Target, the bacterial protein-export chaperone SecB: MANKDIKEIKFSIKRIYVKDSSFESPQAPKVFSDVTSAPKIGFNLNTNILNISDTSHEVTIEISVKAELENKVVYLAEIKQAGMFDIEGASGEIMQRFLNVNCLEIIFPYARENVSALIQKGGFPPLFLAPIDFNALFMQEIEKRKKKN

Starting design, a 74-residue minibinder: DNFGYNIKQVELDYDPETGRRVFLMLVRARVGDDEWYNVVLEAVSYDEDGEYDYEADWVEISEEEYELLEELMQ

The site on SecB comprised a strand (Phe43 to Asn51), a loop (Phe128 to Asp133), and helical surfaces around Gln96 and from Ala136 to Lys148. The binder's first strand paired with the target strand through backbone hydrogen bonds, while its other strands faced the loop and the Ala136 helix. All structures and effects on binding described here were computed, and none was measured in a laboratory.

For the Trp36→Thr variant, the interface with the target was predicted to be better than in the starting design. On the binder's third strand, tryptophan had lain against target Glu141, Lys144, Arg145 and Lys148. Threonine kept the Lys144 contact and hydrogen-bonded to Glu141, suggesting that a small polar group suited this charged helix face better than a broad ring. This design became the running best.

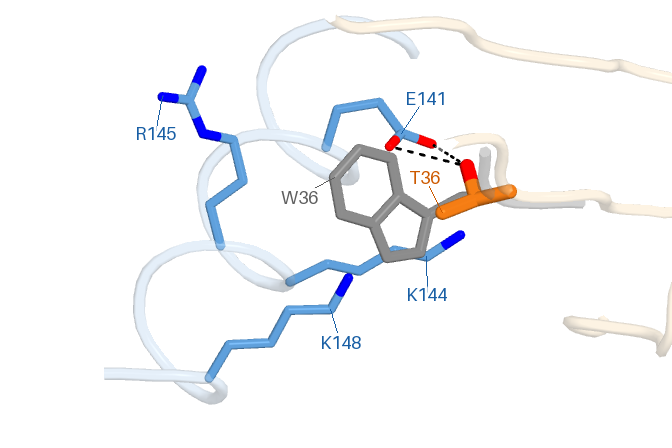
Binder Trp36→Thr beside target Glu141, Lys144, Arg145 and Lys148, with the old side chain gray, the new one orange and target residues blue. Throughout, dashed lines are the polar contacts of just the one model drawn; the text counts only contacts that most of the models share.

Asp57→Val had essentially no effect on predicted binding. Neither side chain at this fourth-strand position made lasting contact with SecB, which probably explained the indifference to losing a charge. The replacement was not kept.

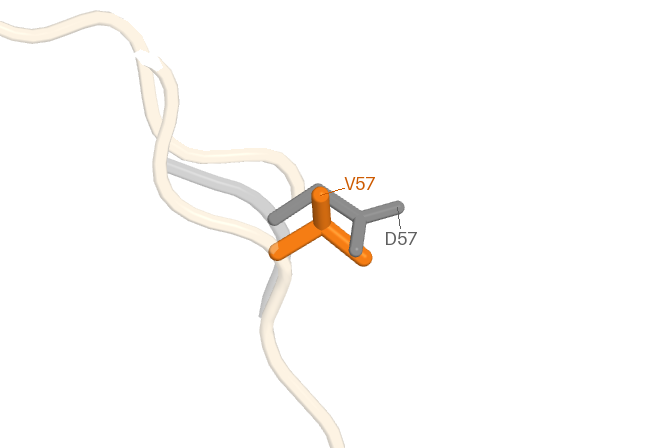
Binder Asp57→Val, with no target residue near enough to be drawn.

Relative to the running best, Asn2→Leu/Phe3→Tyr/Phe23→Gly seemed to strongly disfavor modelled complex formation. Binder Asn2 had hydrogen-bonded to target Asn51 and Gln96, Phe3 had nestled among target helix residues including Asn100 and Phe138, and Phe23 had covered target Phe128 and Ala130. The variant could not be placed reliably on SecB. Removing a polar side chain and an aromatic one while adding a hydroxyl to Phe3 left several possible causes.

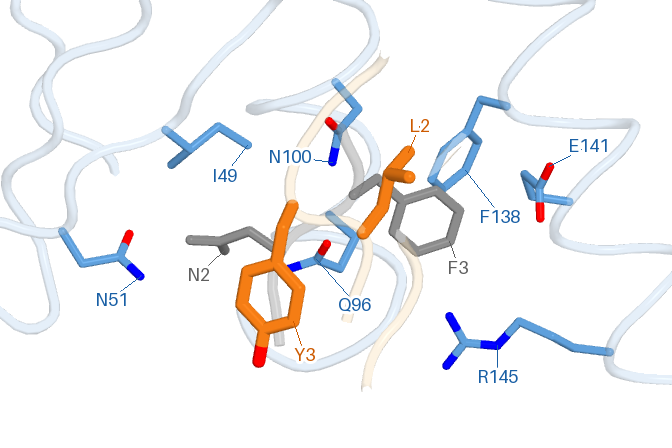
Binder Asn2→Leu and Phe3→Tyr near target Ile49, Asn51, Gln96, Asn100 and Phe138.

For Phe3→Tyr/Asn6→Thr/Ile7→Lys, the predicted interface was much worse, and the binding geometry was again uncertain. Binder Asn6 had hydrogen-bonded to target Asn44, Asn46 and the Leu45 backbone, while Ile7 had rested against target Leu45 and Ile132. Lysine would bring a charge to that hydrophobic patch, and threonine lacks asparagine's amide. Tyr3 was shared with the preceding design but was never tested alone.

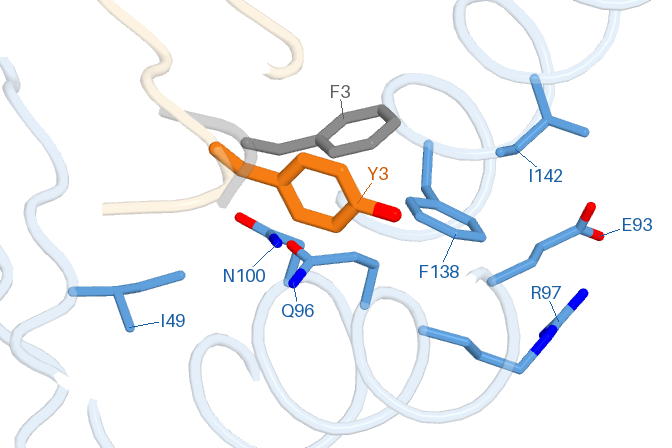
Binder Phe3→Tyr, overlaid on the earlier design's pose, near target Gln96, Asn100, Phe138 and Ile142.

Asp1→Tyr weakened predicted binding. The binder's terminal aspartate had only grazed target Gln96, and tyrosine leaned against it more fully. However, binder Asn2 and Phe3 lost their hydrogen bonds to Gln96, and Asn2 left target Ile49. The ring apparently gained its contact at its neighbors' expense.

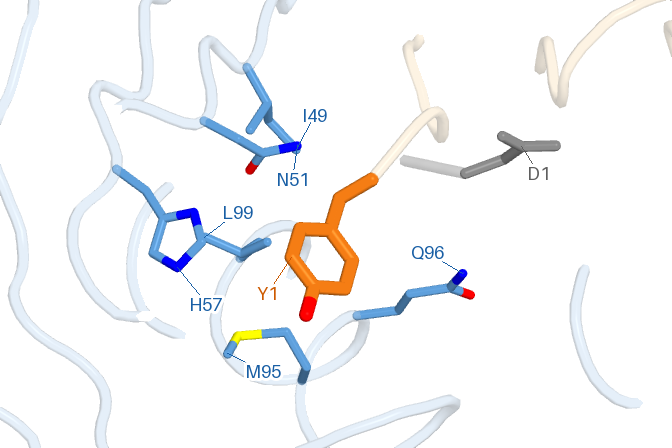
Binder Asp1→Tyr near target Ile49, Asn51, Gln96 and Leu99.

Compared with the running best, Phe23→Arg appeared to disfavor the modelled complex. Phenylalanine on the binder's second strand had covered Phe128 and Ala130 of the target loop, whereas arginine merely brushed Ala130 and Pro131. Binder Arg21 and Val44 also lost their loop contacts. A flexible, charged side chain was probably a poor match for this nonpolar surface.

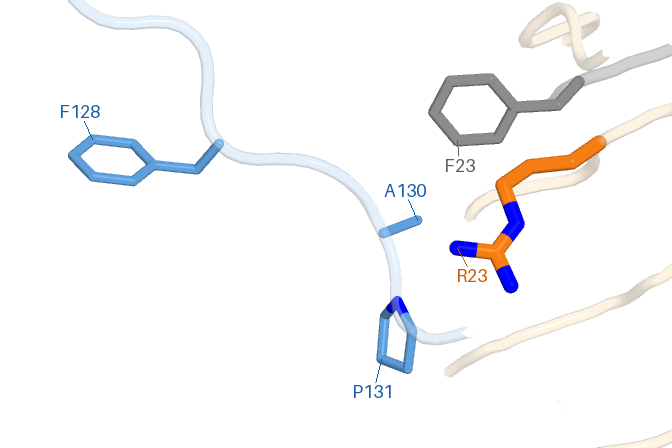
Binder Phe23→Arg beside target Phe128, Ala130 and Pro131.

The Thr36→Tyr variant had a worse predicted interface. Tyrosine still touched target Lys144 but, despite its hydroxyl, did not reproduce the hydrogen bond to Glu141. Binder Asn2 also lost its bond to target Asn51. With both aromatic residues faring worse than threonine, position 36 seemed to favor a short polar side chain.

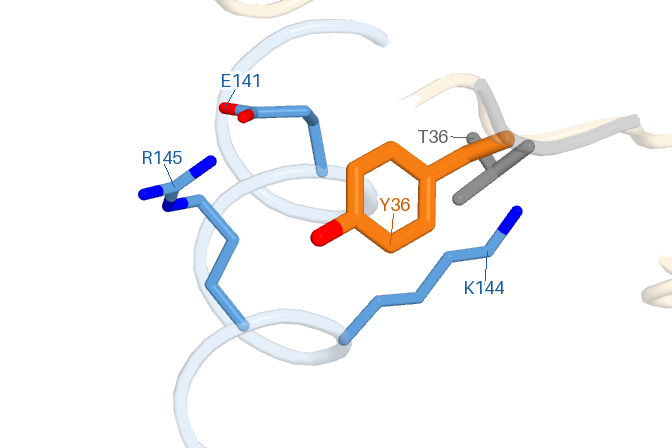
Binder Thr36→Tyr beside target Glu141, Lys144 and Arg145.

Tyr52→Phe left predicted binding about the same and was not kept. Both rings on the binder's fourth strand lay against target Pro131, so the hydroxyl appeared dispensable.

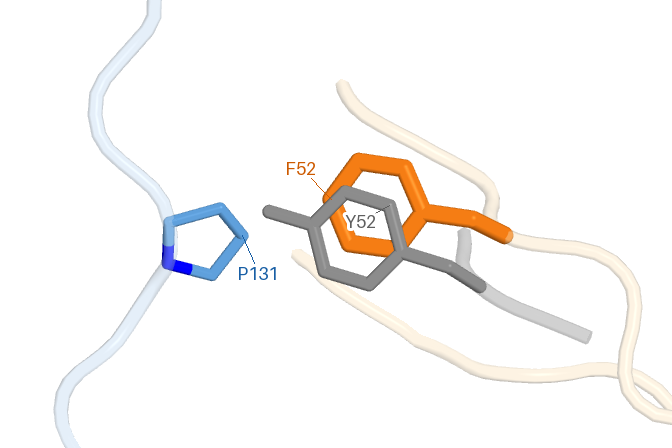
Binder Tyr52→Phe beside target Pro131.

Relative to the running best, Asn6→Asp/Arg21→Leu/Ala29→Leu seemed to hinder modelled complex formation greatly. Binder Asp6 kept the hydrogen bond to target Asn46 but lost those to Asn44 and the Leu45 backbone. Leu21 gave up the contact with target Phe128, while Leu29 touched target Glu141 as alanine had. Aspartate lacks the amide that lets asparagine donate hydrogen bonds, a plausible cause that this combination could not isolate.

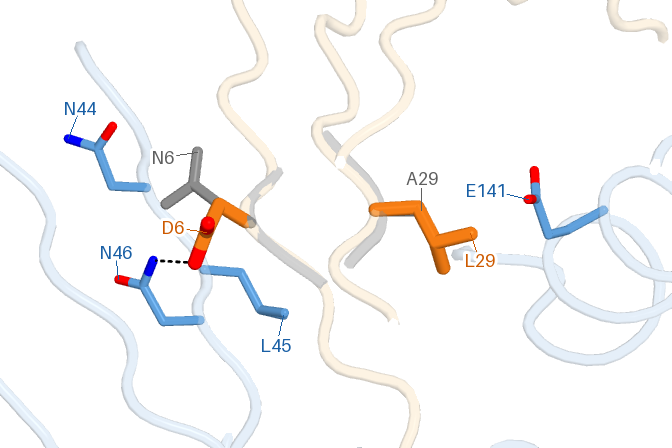
Binder Asn6→Asp and Ala29→Leu near target Asn44, Leu45, Asn46 and Glu141.

For Ile7→Leu/Arg21→Ala/Trp58→Tyr, the predicted interface was little different, and the running best stood. Binder Leu7 preserved the backbone pairing and hydrophobic contacts of isoleucine and also reached target Leu137. Tyr58 met target Leu137 and Gln140 as tryptophan had. Ala21 lost target Phe128, and binder Lys8, Phe23 and Val44 shed contacts too. These losses were either minor or offset by the other changes.

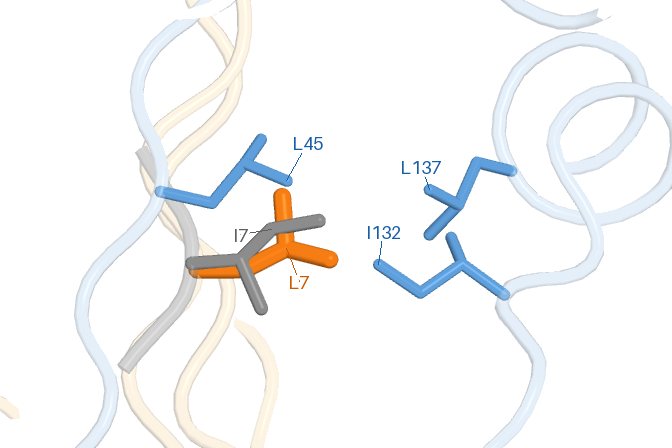
Binder Ile7→Leu among target Leu45, Ile132 and Leu137.

Phe3→Ile/Gln9→Asn improved predicted binding. Binder Ile3 stayed against target Asn100, Phe138 and Glu141 but relinquished Gln96, Ile142 and Arg145. Asn9 paired with target Phe43 as glutamine had. Elsewhere, binder Tyr5 gained a hydrogen bond to the target Phe138 backbone, and Tyr54 regained target Pro131. A smaller hydrophobic residue at position 3 may have let the neighboring strand settle, although the replacements were not separated here. Both were carried forward.

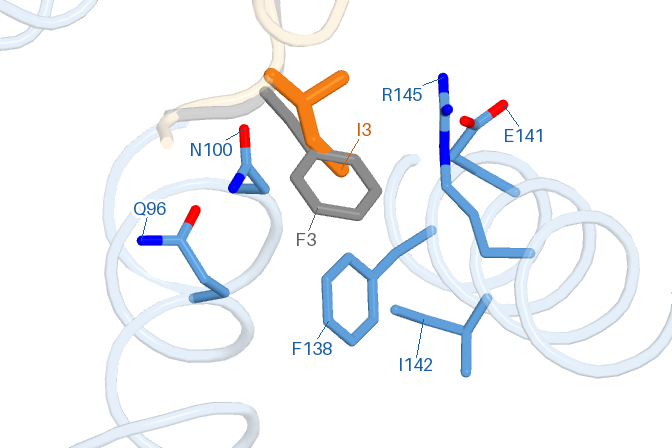
Binder Phe3→Ile among target Gln96, Asn100, Phe138, Glu141, Ile142 and Arg145.

Against the new running best, Tyr5→Phe/Asp34→Glu/Glu51→Asp seemed to leave modelled complex formation unaffected and was not adopted. Binder Phe5 lost the bond to target Phe138 but kept the backbone pairing with Thr47, and its ring lay against Asn100 and Leu137. Binder position 34 exchanged a salt bridge with target Arg145 for one with Lys148, and position 51 remained out of contact. The tyrosine hydroxyl therefore looked nonessential.

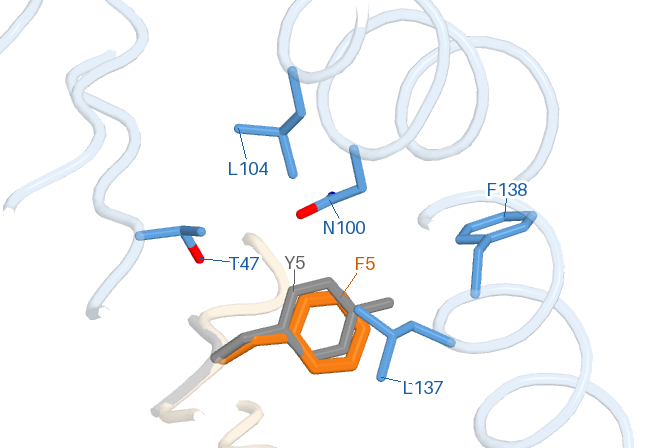
Binder Tyr5→Phe among target Thr47, Asn100, Leu104, Leu137 and Phe138.

For Gly4→Pro/Tyr5→Phe/Lys8→Arg, the predicted interface was far worse. Binder Pro4, like glycine, hardly touched target Thr47, with which Phe5 still paired. Arg8 lost lysine's hydrogen bond to target Asn44. Binder Asn2 traded its bonds to target Asn51 and Gln96 for one to the Ile49 backbone, and Asn6 lost its bond to target Leu45. Because Phe5 had just been tolerated, suspicion fell on Arg8 or on proline, whose constrained backbone can distort a strand.

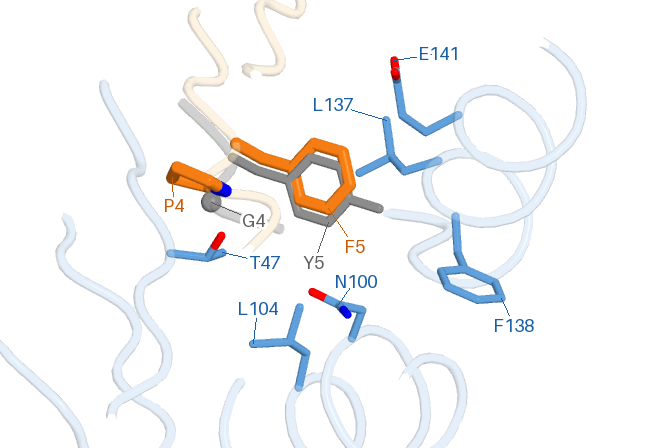
Binder Gly4→Pro and Tyr5→Phe near target Thr47, Asn100, Leu137 and Phe138.

Val31→Asp/Asn38→Leu/Glu42→Val had no appreciable effect on predicted binding and was not retained. Binder Asp31 formed a salt bridge with target Arg145, which valine had simply touched, but also approached the like-charged Glu141. Leu38 exchanged a hydrogen bond to target Lys144 for contact with Gln140, and Val42 lost target Pro131. Gains and losses may have cancelled on this mixed-charge surface.

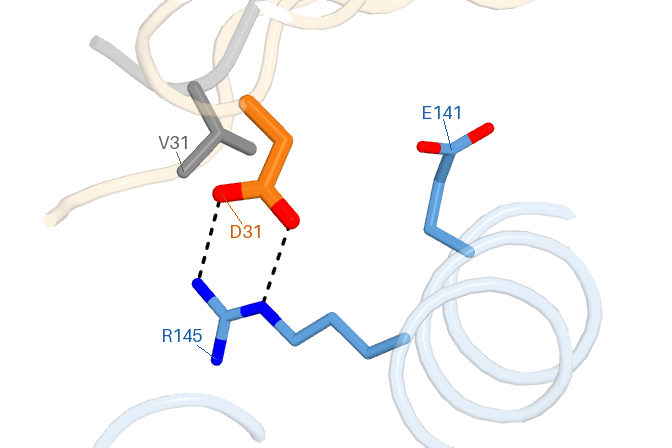
Binder Val31→Asp beside target Glu141 and Arg145.

Relative to the running best, Asn6→Met/Val27→Tyr/Glu60→Asp appeared to strongly disfavor the modelled complex. Binder Met6 lost the hydrogen bonds to the target strand and only skimmed Leu45 and Asn46. Tyr27 kept valine's contact with target Leu137, while binder Ile3 lost target Glu141. Asp60 gained a hydrogen bond to target Gln140 and a salt bridge with Lys144, but these evidently did not compensate. The loss of Asn6 was again a likely cause, though the bulk of Tyr27 could have contributed.

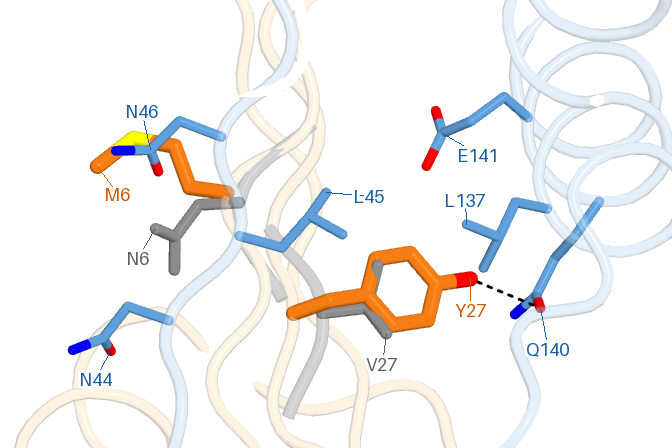
Binder Asn6→Met and Val27→Tyr near target Asn44, Leu45, Asn46, Leu137 and Glu141.

The Val27→Thr/Glu42→Lys/Gln74→Asn variant had a poorer predicted interface. Binder Thr27 remained against target Leu137, bringing a hydroxyl to a nonpolar contact. Lys42 hydrogen-bonded to the backbone of target Pro131, which glutamate had rested against, and Asn74 lost the terminal backbone bond to target Lys40. Binder Arg21 and Phe23 both left target Phe128, and Ile3 left Glu141. The contacts did not single out one replacement.

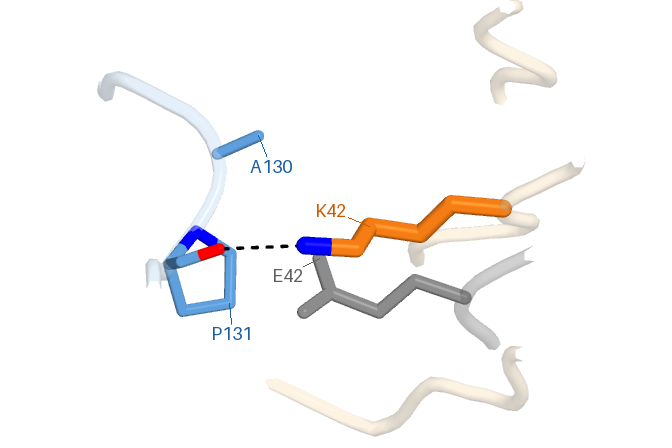
Binder Glu42→Lys beside target Ala130 and Pro131.

Gly4→Asn/Tyr5→Phe/Trp58→Tyr strengthened predicted binding and became the running best. Binder Asn4 lightly touched target Asn48 and Ile49 as well as Thr47. Phe5 kept the strand pairing and lay against target Asn100 and Leu137, Tyr58 retained target Ala136 and Leu137 but not Gln140, and the Ile3 backbone bonded to target Gln96. Phe5 and Tyr58 had each appeared in neutral designs, so replacing the flexible glycine may have steadied the strand, but no design isolated that effect.

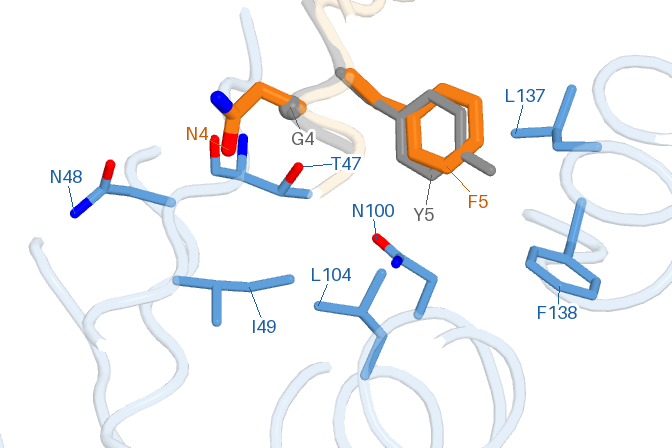
Binder Gly4→Asn and Tyr5→Phe near target Thr47, Asn48, Ile49, Asn100 and Leu137.

Compared with this running best, Asn9→Gln seemed to leave modelled complex formation unchanged and was not kept. Binder Asn9 now only rested against target Phe43. Glutamine restored the backbone pairing there and hydrogen-bonded to the target Ala130 backbone, while binder Glu42 lost target Pro131. This neutral reversal suggested that the earlier gain from Phe3→Ile/Gln9→Asn owed more to Ile3, although the background had since changed.

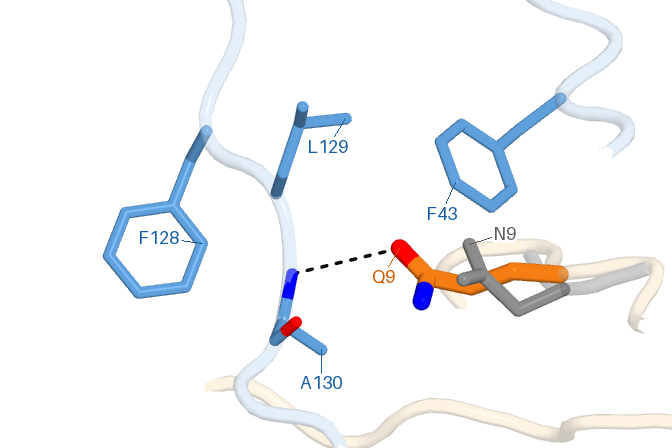
Binder Asn9→Gln near target Phe43, Phe128, Leu129 and Ala130.

The overall best design carried Phe3→Ile/Gly4→Asn/Tyr5→Phe/Gln9→Asn/Trp36→Thr/Trp58→Tyr. It was predicted to bind far better than the starting design, with a confidently modelled interface.

Final sequence: DNINFNIKNVELDYDPETGRRVFLMLVRARVGDDETYNVVLEAVSYDEDGEYDYEADYVEISEEEYELLEELMQ

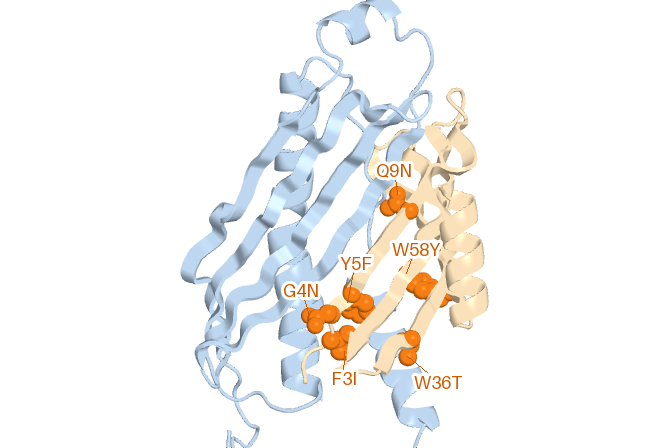
The whole final complex, with SecB pale blue, the binder pale orange and side chains that differ from the start as orange spheres.

Overall, the predictions favored a binder whose first strand paired with SecB at Leu45 and Thr47. The preferred pattern on the binder was Asn2 bonding to target Asn51 and Gln96, a compact hydrophobic residue at position 3 against target Phe138, an aromatic ring at 5 against target Leu137, and isoleucine or leucine at 7 against target Leu45 and Ile132. Binder Asn6 supplied hydrogen bonds to the target strand, and every design replacing it fared far worse, though always alongside other changes.

Beyond that strand, the predictions favored binder Phe23 over the target's nonpolar loop, Val27 and an aromatic residue at 58 against target Leu137, and a small hydrogen-bonding residue at 36 facing target Glu141 and Lys144. They disfavored tyrosine at 1, arginine at 23 and aromatic residues at 36 and, less certainly, tyrosine at 3, proline at 4 and lysine at 7. Designs that added salt bridges to the target's charged helix brought no predicted gain.